Scientist: The target is the Mos1 transposase HTH domain-containing protein of Trichuris suis, possibly just one domain of it: MENRVDVRFQQRAVIKFLFHEGVSSDEIHRRLLEVYKDDALSYPRVKFWIAEFRRGRESICDEPRSGRPIEAASNENVAAMNKMVLENRRIAIAEIMARTKLSCGTVESILRDHLRL

The starting binder is a nanobody, with both chains numbered sequentially rather than by an antibody scheme: QVQLQESGGGLVQAGGSLRLSCAASGSTISYYTIGWYRQAPGKEREFVAGITYNGNTDYADSVKGRFTISRDNAKNTVYLQMNSLKPEDTAVYYCAVDADVLMLYIPRGPEFYDYWGQGTQVTVSS

Structure prediction before any mutation:
């Protein structure tokens, strides 16, 4: 069985792909229901992600629209993440977010820019 | 697949306090946004408060400064501390889960919430 969090992240990528192919929101949701069953994102959530991708969002992470997160790539956050990655090189972004309470964008930024991952 | 059970409601005098609990089972709620809604007789369900996986909160204007939402992921439980209660706070209170994960926004629309509790009655007498 796939991790429920990973299954939900997968759907954002699927929505992005089908949206760019020109598939309608109704049809995208229908396909998600067929494949993901009880784990499918709801229709309002599918429309939310379509709207985000329509306005040019490139990431499947949810980011605050009002600007920077309240946390930043501080030395404490970088050190905490480095320790987690050294303990488990295959640690999922969702687990890092849950343990650190950092946003998806902050976690990606630290992995890319500070830990070269 | 998440089951929610509210508790802590009851009868209280105006100016009093109650603490509602929303215990979740079936799955951890640590990745989800949780909302509290309320519904008075003859009215539509209205947003009260919400909390994201990482602790961001939002409140309806009518309850700001009086209500506090919090979460305890170890107990798989969310709380609503209600202080300075008024008769207009009388309603059935529901907790609800937005099952999209790791969101930084708290949706105000009930259509974004996938799982709902059965509700707990709060009655505030004058």
């Amino acid at each position: 069985m796939e991790n429920r969090v990973d299954v939900r992240f997968q759907q954002r990528a699927v929505i992005k792909f089908l949206f760019h192919e020109g598939v309608s929101s109704d049809e995208i949701h229908r396909r998600l229901l067929e494949v993901y069953k009880d784990d499918a994102l709801s229709y309002p959530r599918v429309k939310f992600w379509i709207a985000e991708f329509r306005r040019g969002r490139e990431s499947i992470c949810d980011e605050p629209r009002s600007g920077r997160p309240i946390e930043a790539a501080s030395n404490e956050n970088v050190a905490a993440m480095n320790k987690m990655v050294l303990e488990n090189r295959r640690i999922a972004i969702a687990e890092i977010m849950a343990r650190t309470k950092l946003s998806c964008g902050t976690v990606e930024s630290i992995l890319r820019d500070h830990l070269r991952l | 697949q998440v089951q929610l059970q509210e508790s802590g409601g009851g009868l209280v005098q105006a100016g009093g306090s109650l603490r509602l609990s929303c215990a979740a089972s079936g799955s951890t709620i640590s990745y989800y946004t949780i909302g509290w809604y309320r519904q008075a007789p003859g009215k539509e369900r209205e947003f009260v408060a919400g909390i994201t996986y990482n602790g961001n909160t939002d409140y309806a204007d009518s309850v700001k400064g009086r209500f506090t939402i919090s979460r305890d992921n170890a107990k798989n439980t969310v709380y609503l501390q209600m202080n300075s209660l008024k008769p207009e706070d009388t309603a059935v209170y529901y907790c609800a889960v937005d099952a999209d994960v790791l969101m930084l926004y708290i949706p105000r629309g009930p259509e974004f919430y996938d799982y709902w509790g059965q509700g707990t009655q709060v009655t505030v007498s004058s």

What is the site like?

Colleague: It is mostly helical, with some loops, and mixes nonpolar target residues such as F9, F48 and M97 with charged ones such as R12, R45 and D62. All structures and binding effects here come from computation, not from measurement.

Scientist: The first round is N54R/V101I, in the binder's CDR2 and CDR3. What do the old residues touch?

Colleague: The starting design has no reliable placement on the target, so I can't say. Predicted affinity is essentially unchanged by the added charge and slightly larger branched side chain. The placement stays uncertain, and the start remains the working design.

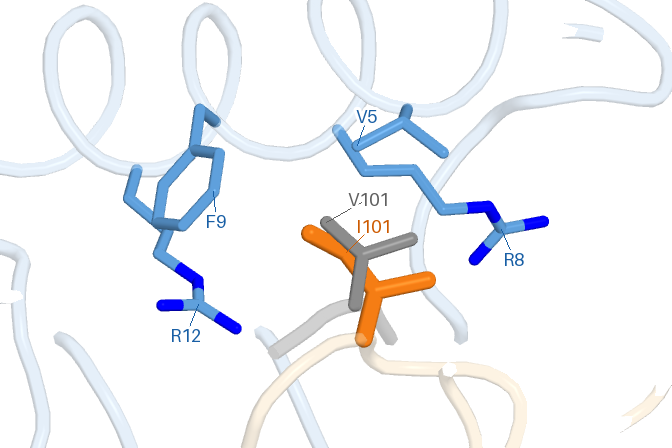
V101I near target V5, R8, F9 and R12, with the old side chain gray, the new one orange and target residues blue. Here and below, any dashes link polar atoms that lie close in one sampled model; some don't hold up in repeat predictions, and the text doesn't count them.

Scientist: What about L102G, which removes a CDR3 side chain?

Colleague: Predicted affinity decreases, so leucine stays. Glycine gives up nonpolar surface and may loosen the loop, but neither version docks convincingly enough to show a cause.

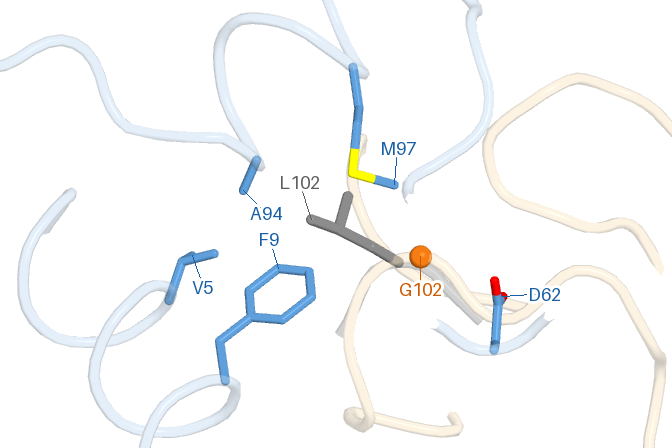
L102G with target V5, F9, D62, A94 and M97.

Scientist: Next, Y31L/V101Q replaces a CDR1 ring with leucine and makes a CDR3 position polar.

Colleague: That pair comes out behind in the prediction and is dropped. Contacts are uncertain before and after, and neither swap can be blamed alone.

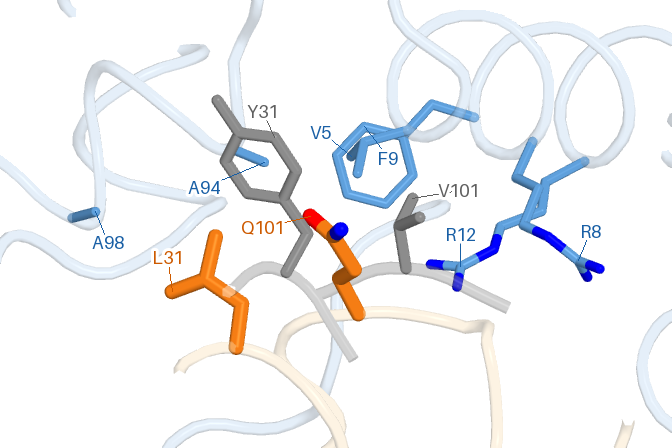
Y31L/V101Q with target V5, R8, F9, R12, A94 and A98.

Scientist: And N54K, a positive charge in CDR2 by itself?

Colleague: It scores below the working design, so asparagine stays. There is no trustworthy pose to explain why.

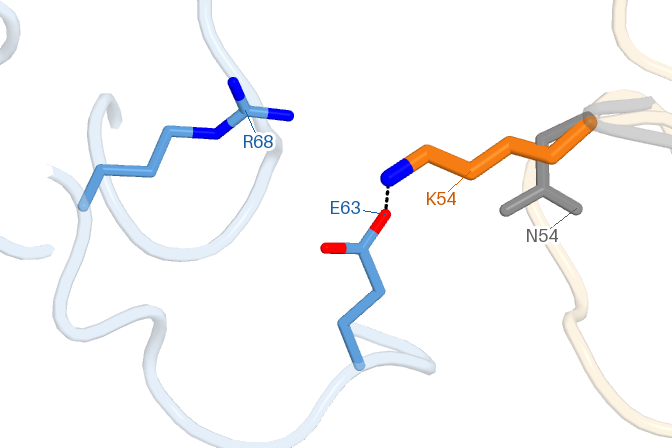
N54K near target E63 and R68, with the old binder laid onto the new pose.

Scientist: D100S/E111D removes one CDR3 acid and shortens another. What happens?

Colleague: Predicted affinity is lower, and we keep both original residues. Losing negative charge could matter against an arginine-rich site, but the swaps come together and the pose is unresolved.

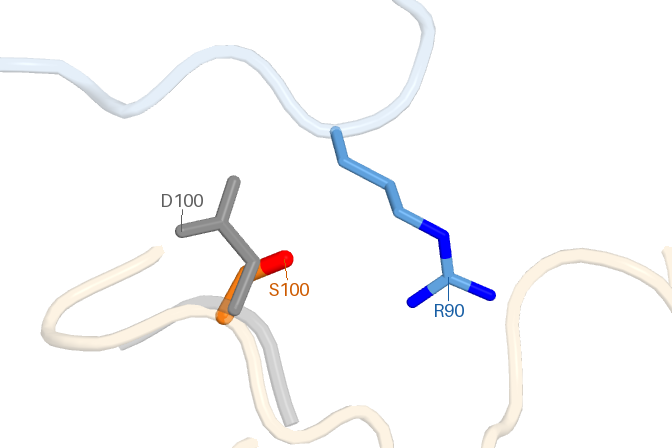
D100S near target R90, with the old binder laid onto the new pose.

Scientist: How does Y53M fare, trading a CDR2 ring for a flexible chain?

Colleague: It falls behind the start in the prediction and is set aside. Again, neither residue has contacts I would trust.

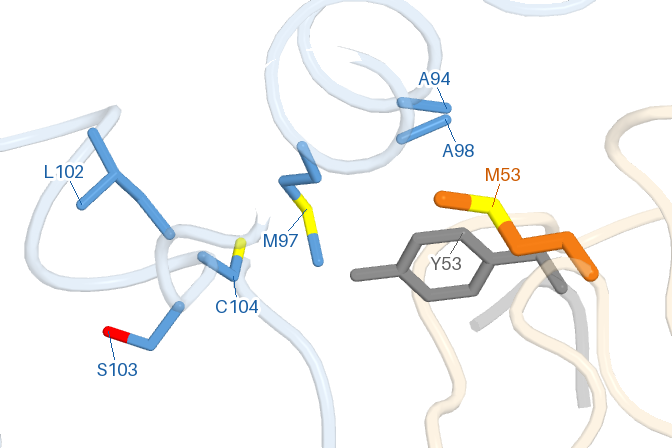
Y53M with target A94, M97, A98, L102, S103 and C104.

Scientist: Y53F/L104Q removes that tyrosine's hydroxyl and puts an amide in CDR3, where the old contacts are also unknown.

Colleague: Predicted affinity increases, and this becomes the working design, now with a credible pose. Binder F53 rests against target M97 and K101. Binder Q104 lies against target D62 and S103, with a backbone hydrogen bond to D62. A ring plausibly suits methionine and the hydrocarbon part of lysine, while glutamine suits polar loops, but I can't divide the credit.

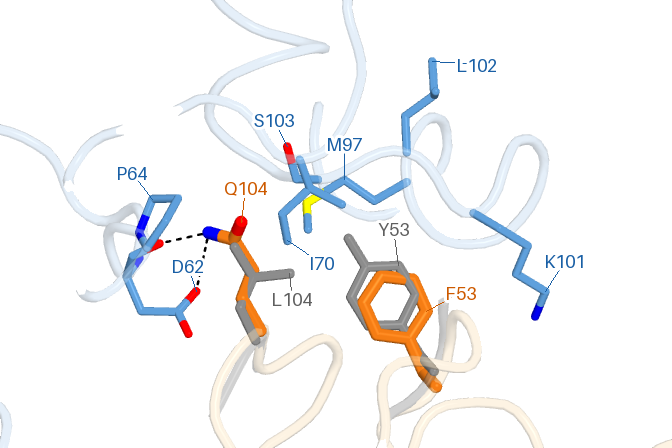
Y53F/L104Q with target D62, M97, K101 and S103 among the residues drawn.

Scientist: Then F112L, in CDR3. What is the phenylalanine doing?

Colleague: It sits against target P44 and R45. The leucine version scores above the working design and replaces it. L112 keeps the same partners, while binder L102 gains contact with target F9 and binder Y105 with target F48. Binder Q104 no longer lies against target D62. Perhaps the smaller side chain lets the loop settle onto those aromatic residues.

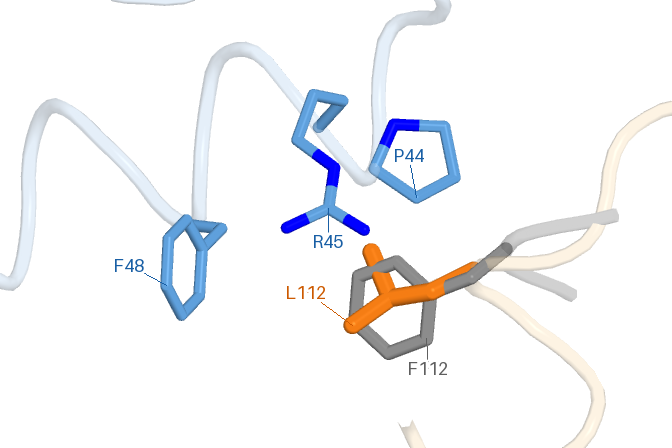
F112L with target P44, R45 and F48.

Scientist: What about V101P, also in CDR3?

Colleague: The valine contacts target V5, R8 and F9, and its backbone hydrogen-bonds to R12. With proline, predicted affinity is far higher, and the swap is carried forward. Those contacts all remain, and binder A99 actually loses a backbone hydrogen bond to target R8, so contacts don't explain the gain. My inference is that proline holds the loop in a suitable shape, a restraint that isoleucine and glutamine would not offer.

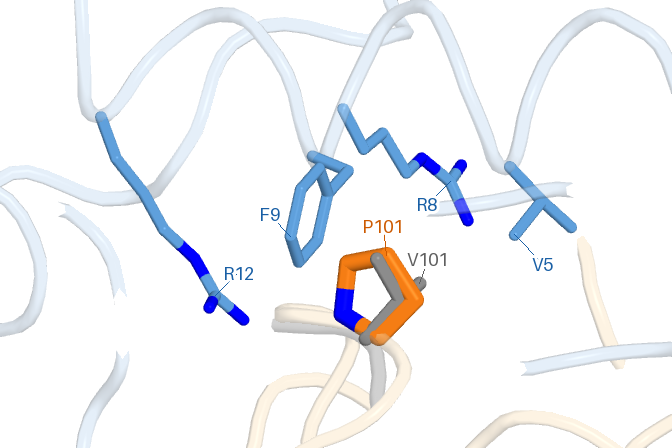
V101P with target V5, R8, F9 and R12.

Scientist: F53L/Y115M replaces two rings, in CDR2 and at the end of CDR3.

Colleague: Binder F53 leans on target M97 and K101, while binder Y115 only grazes target R8. The variant comes out far behind in the prediction and loses its reliable placement, so both rings stay. Together with Y53M, this suggests position 53 prefers an aromatic side chain, though Y115M may cause some or all of the loss.

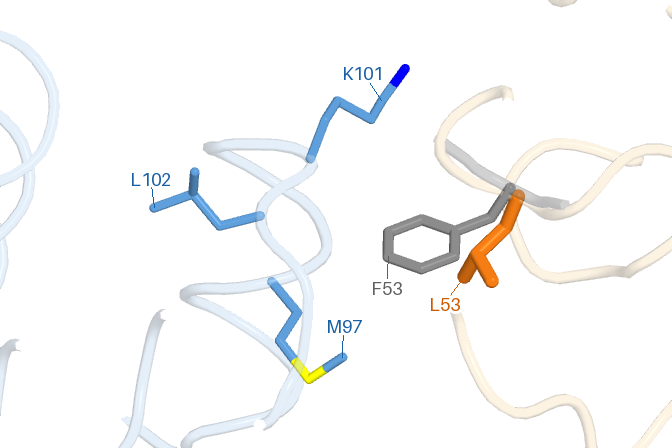
F53L near target M97, K101 and L102, with the variant laid onto the earlier design's pose.

Scientist: D100N keeps the shape of a CDR3 residue but removes its charge. What does the aspartate touch?

Colleague: It forms salt bridges with target R12 and R45, hydrogen-bonds to W49, and sits against L41 and R45. Predicted affinity decreases with asparagine, so aspartate stays. N100 still contacts L41 and R45, but the salt bridges and hydrogen bond vanish. The negative charge between the arginines probably matters, which also fits the earlier D100S/E111D result.

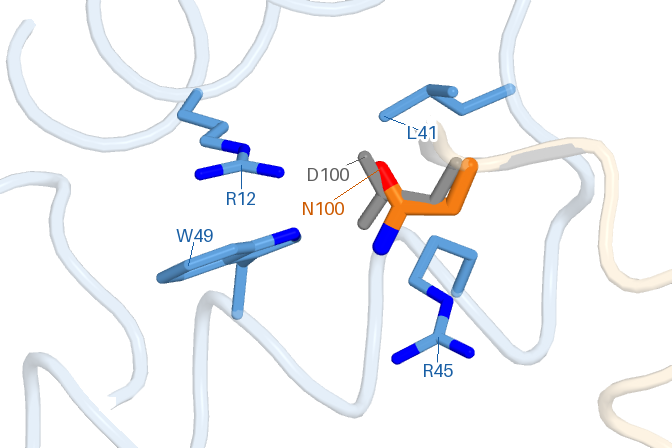
D100N with target R12, L41, R45 and W49.

Scientist: Next comes L102F/Y105K, both in CDR3.

Colleague: Binder L102 touches target V5, F9, A94 and M97. Binder Y105 rests on target F48 and has a backbone hydrogen bond to D62. The pair comes out ahead in the prediction and becomes the working design. F102 keeps the leucine's partners and also reaches target M1 and A98. K105 keeps the tyrosine's contacts, lies along target D62 and forms a salt bridge with E52, though it nears the like charge of R57. Fuller nonpolar contact or the new charge pair could be responsible, and this round can't separate them.

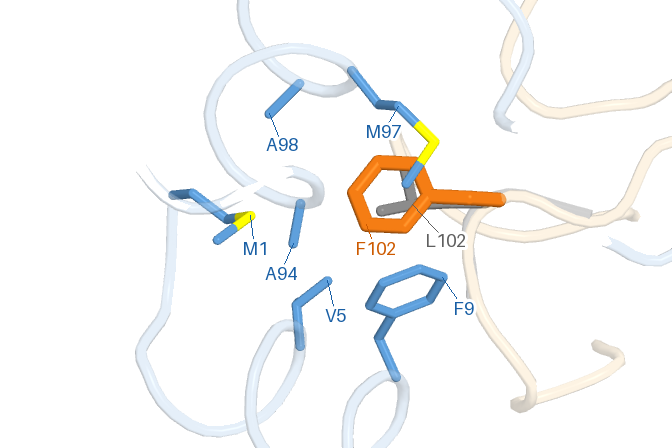
L102F with target M1, V5, F9, A94, M97 and A98.

Scientist: What does D114F do, late in CDR3?

Colleague: The aspartate just brushes target S42. Predicted affinity is lower with phenylalanine, and the swap is dropped. The ring makes fuller contact with S42, and binder Y32 settles against target R8. However, binder K105 loses its contact with target F48 and its salt bridge to E52, while also moving away from R57. The bulk may shift the loop at a net cost.

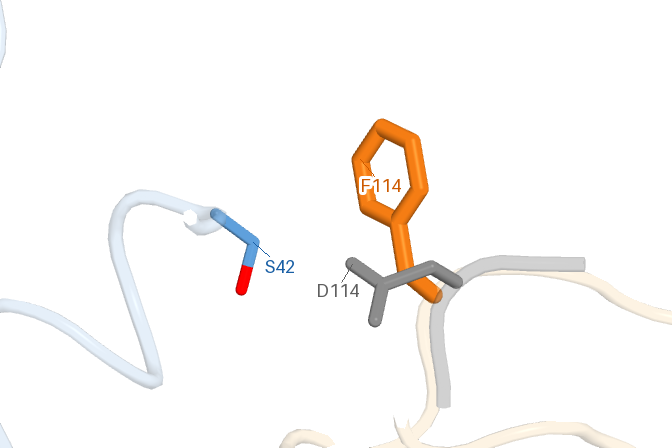
D114F with target S42.

Scientist: And F102L, restoring leucine while keeping K105?

Colleague: Binder F102 spans target M1, V5, F9, A94, M97 and A98. The leucine variant scores below the working design, so phenylalanine stays. Contact with M1 and A98 is lost, although binder K105 picks up target E63. This isolates a contribution from F102, probably because the ring fills the nonpolar patch better. The earlier loss with glycine fits that reading.

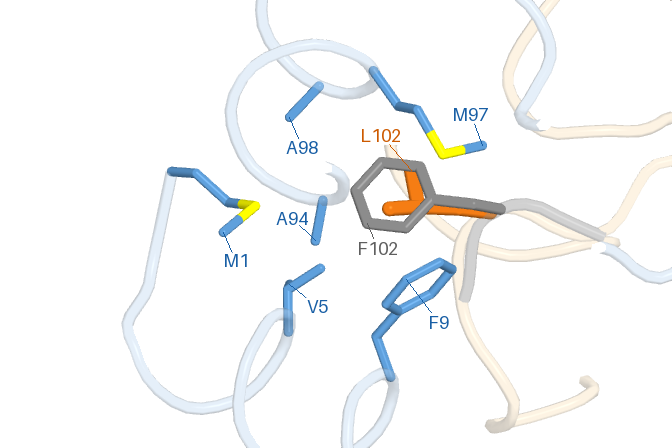
F102L with target M1, V5, F9, A94, M97 and A98.

Scientist: How about Y32R, in CDR1?

Colleague: The tyrosine makes only glancing contact with target V5 and R8. Predicted affinity decreases sharply with arginine, the pose becomes unreliable, and we keep tyrosine. A positive charge beside target R8 may be repelled, or the ring may support the binder's own loops. Light contact evidently doesn't mean a position is free to change.

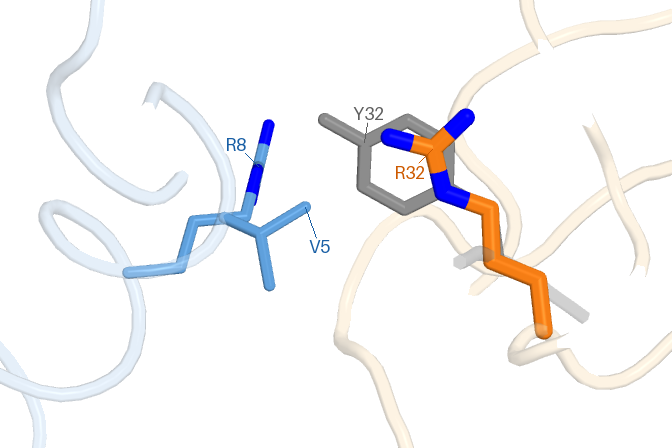
Y32R with target V5 and R8.

Scientist: What about D114S, putting a small neutral residue where aspartate skims target S42?

Colleague: It comes out about level in the prediction, so the working design stands. Serine also skims S42, and binder Y32 gains contact with target R8. The charge at 114 seems dispensable, which points to bulk as the trouble with phenylalanine.

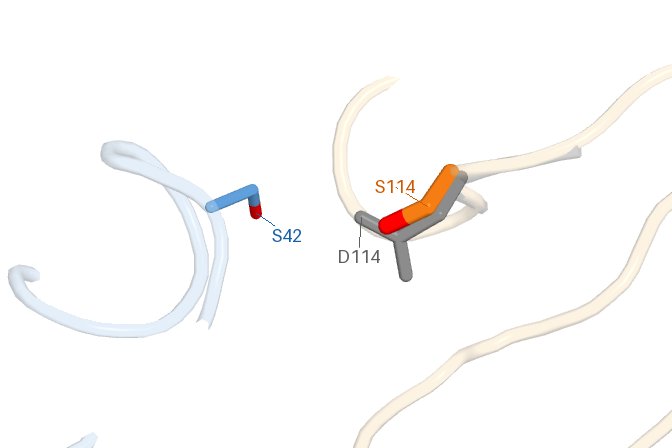
D114S with target S42.

Scientist: Which design is best overall?

Colleague: The one carrying Y53F/V101P/L102F/L104Q/Y105K/F112L. Its predicted affinity is far higher than the start's, and its modelled interface is dependable: QVQLQESGGGLVQAGGSLRLSCAASGSTISYYTIGWYRQAPGKEREFVAGITFNGNTDYADSVKGRFTISRDNAKNTVYLQMNSLKPEDTAVYYCAVDADPFMQKIPRGPELYDYWGQGTQVTVSS

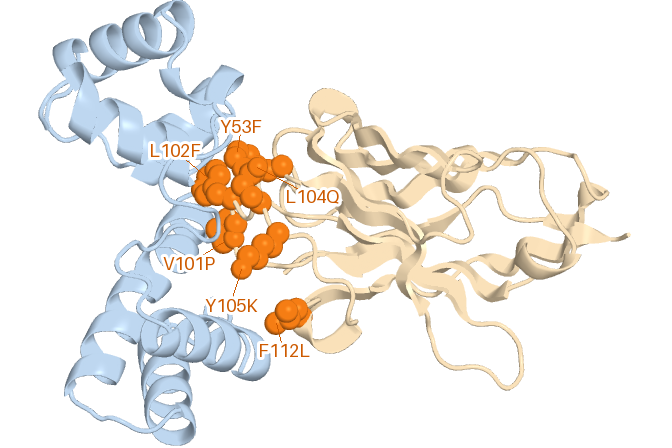
The whole final complex, with the target pale blue, the binder pale orange and side chains that differ from the start as orange spheres.

Scientist: So what does this target want from a binder?

Colleague: The predictions favor an interface carried by CDR3. They favor an acid at binder 100 between target R12 and R45, proline at 101 against target V5, R8 and F9, and a large nonpolar ring at 102 in the patch around target F9 and M97. At binder 112, leucine is preferred to phenylalanine beside target P44 and R45. In the model, binder D98 also pairs with target R45, and binder M103 covers target F48 and W49, though neither is varied.

Binder F53 against target M97, Q104 beside target D62, and K105 paired with target E52 all fit their surroundings, but each arrives with another swap, so their support is weaker. The predictions argue against neutralizing binder 100, shrinking 102, adding bulk at 114, putting arginine at 32, or removing the rings at 53 and 115 together.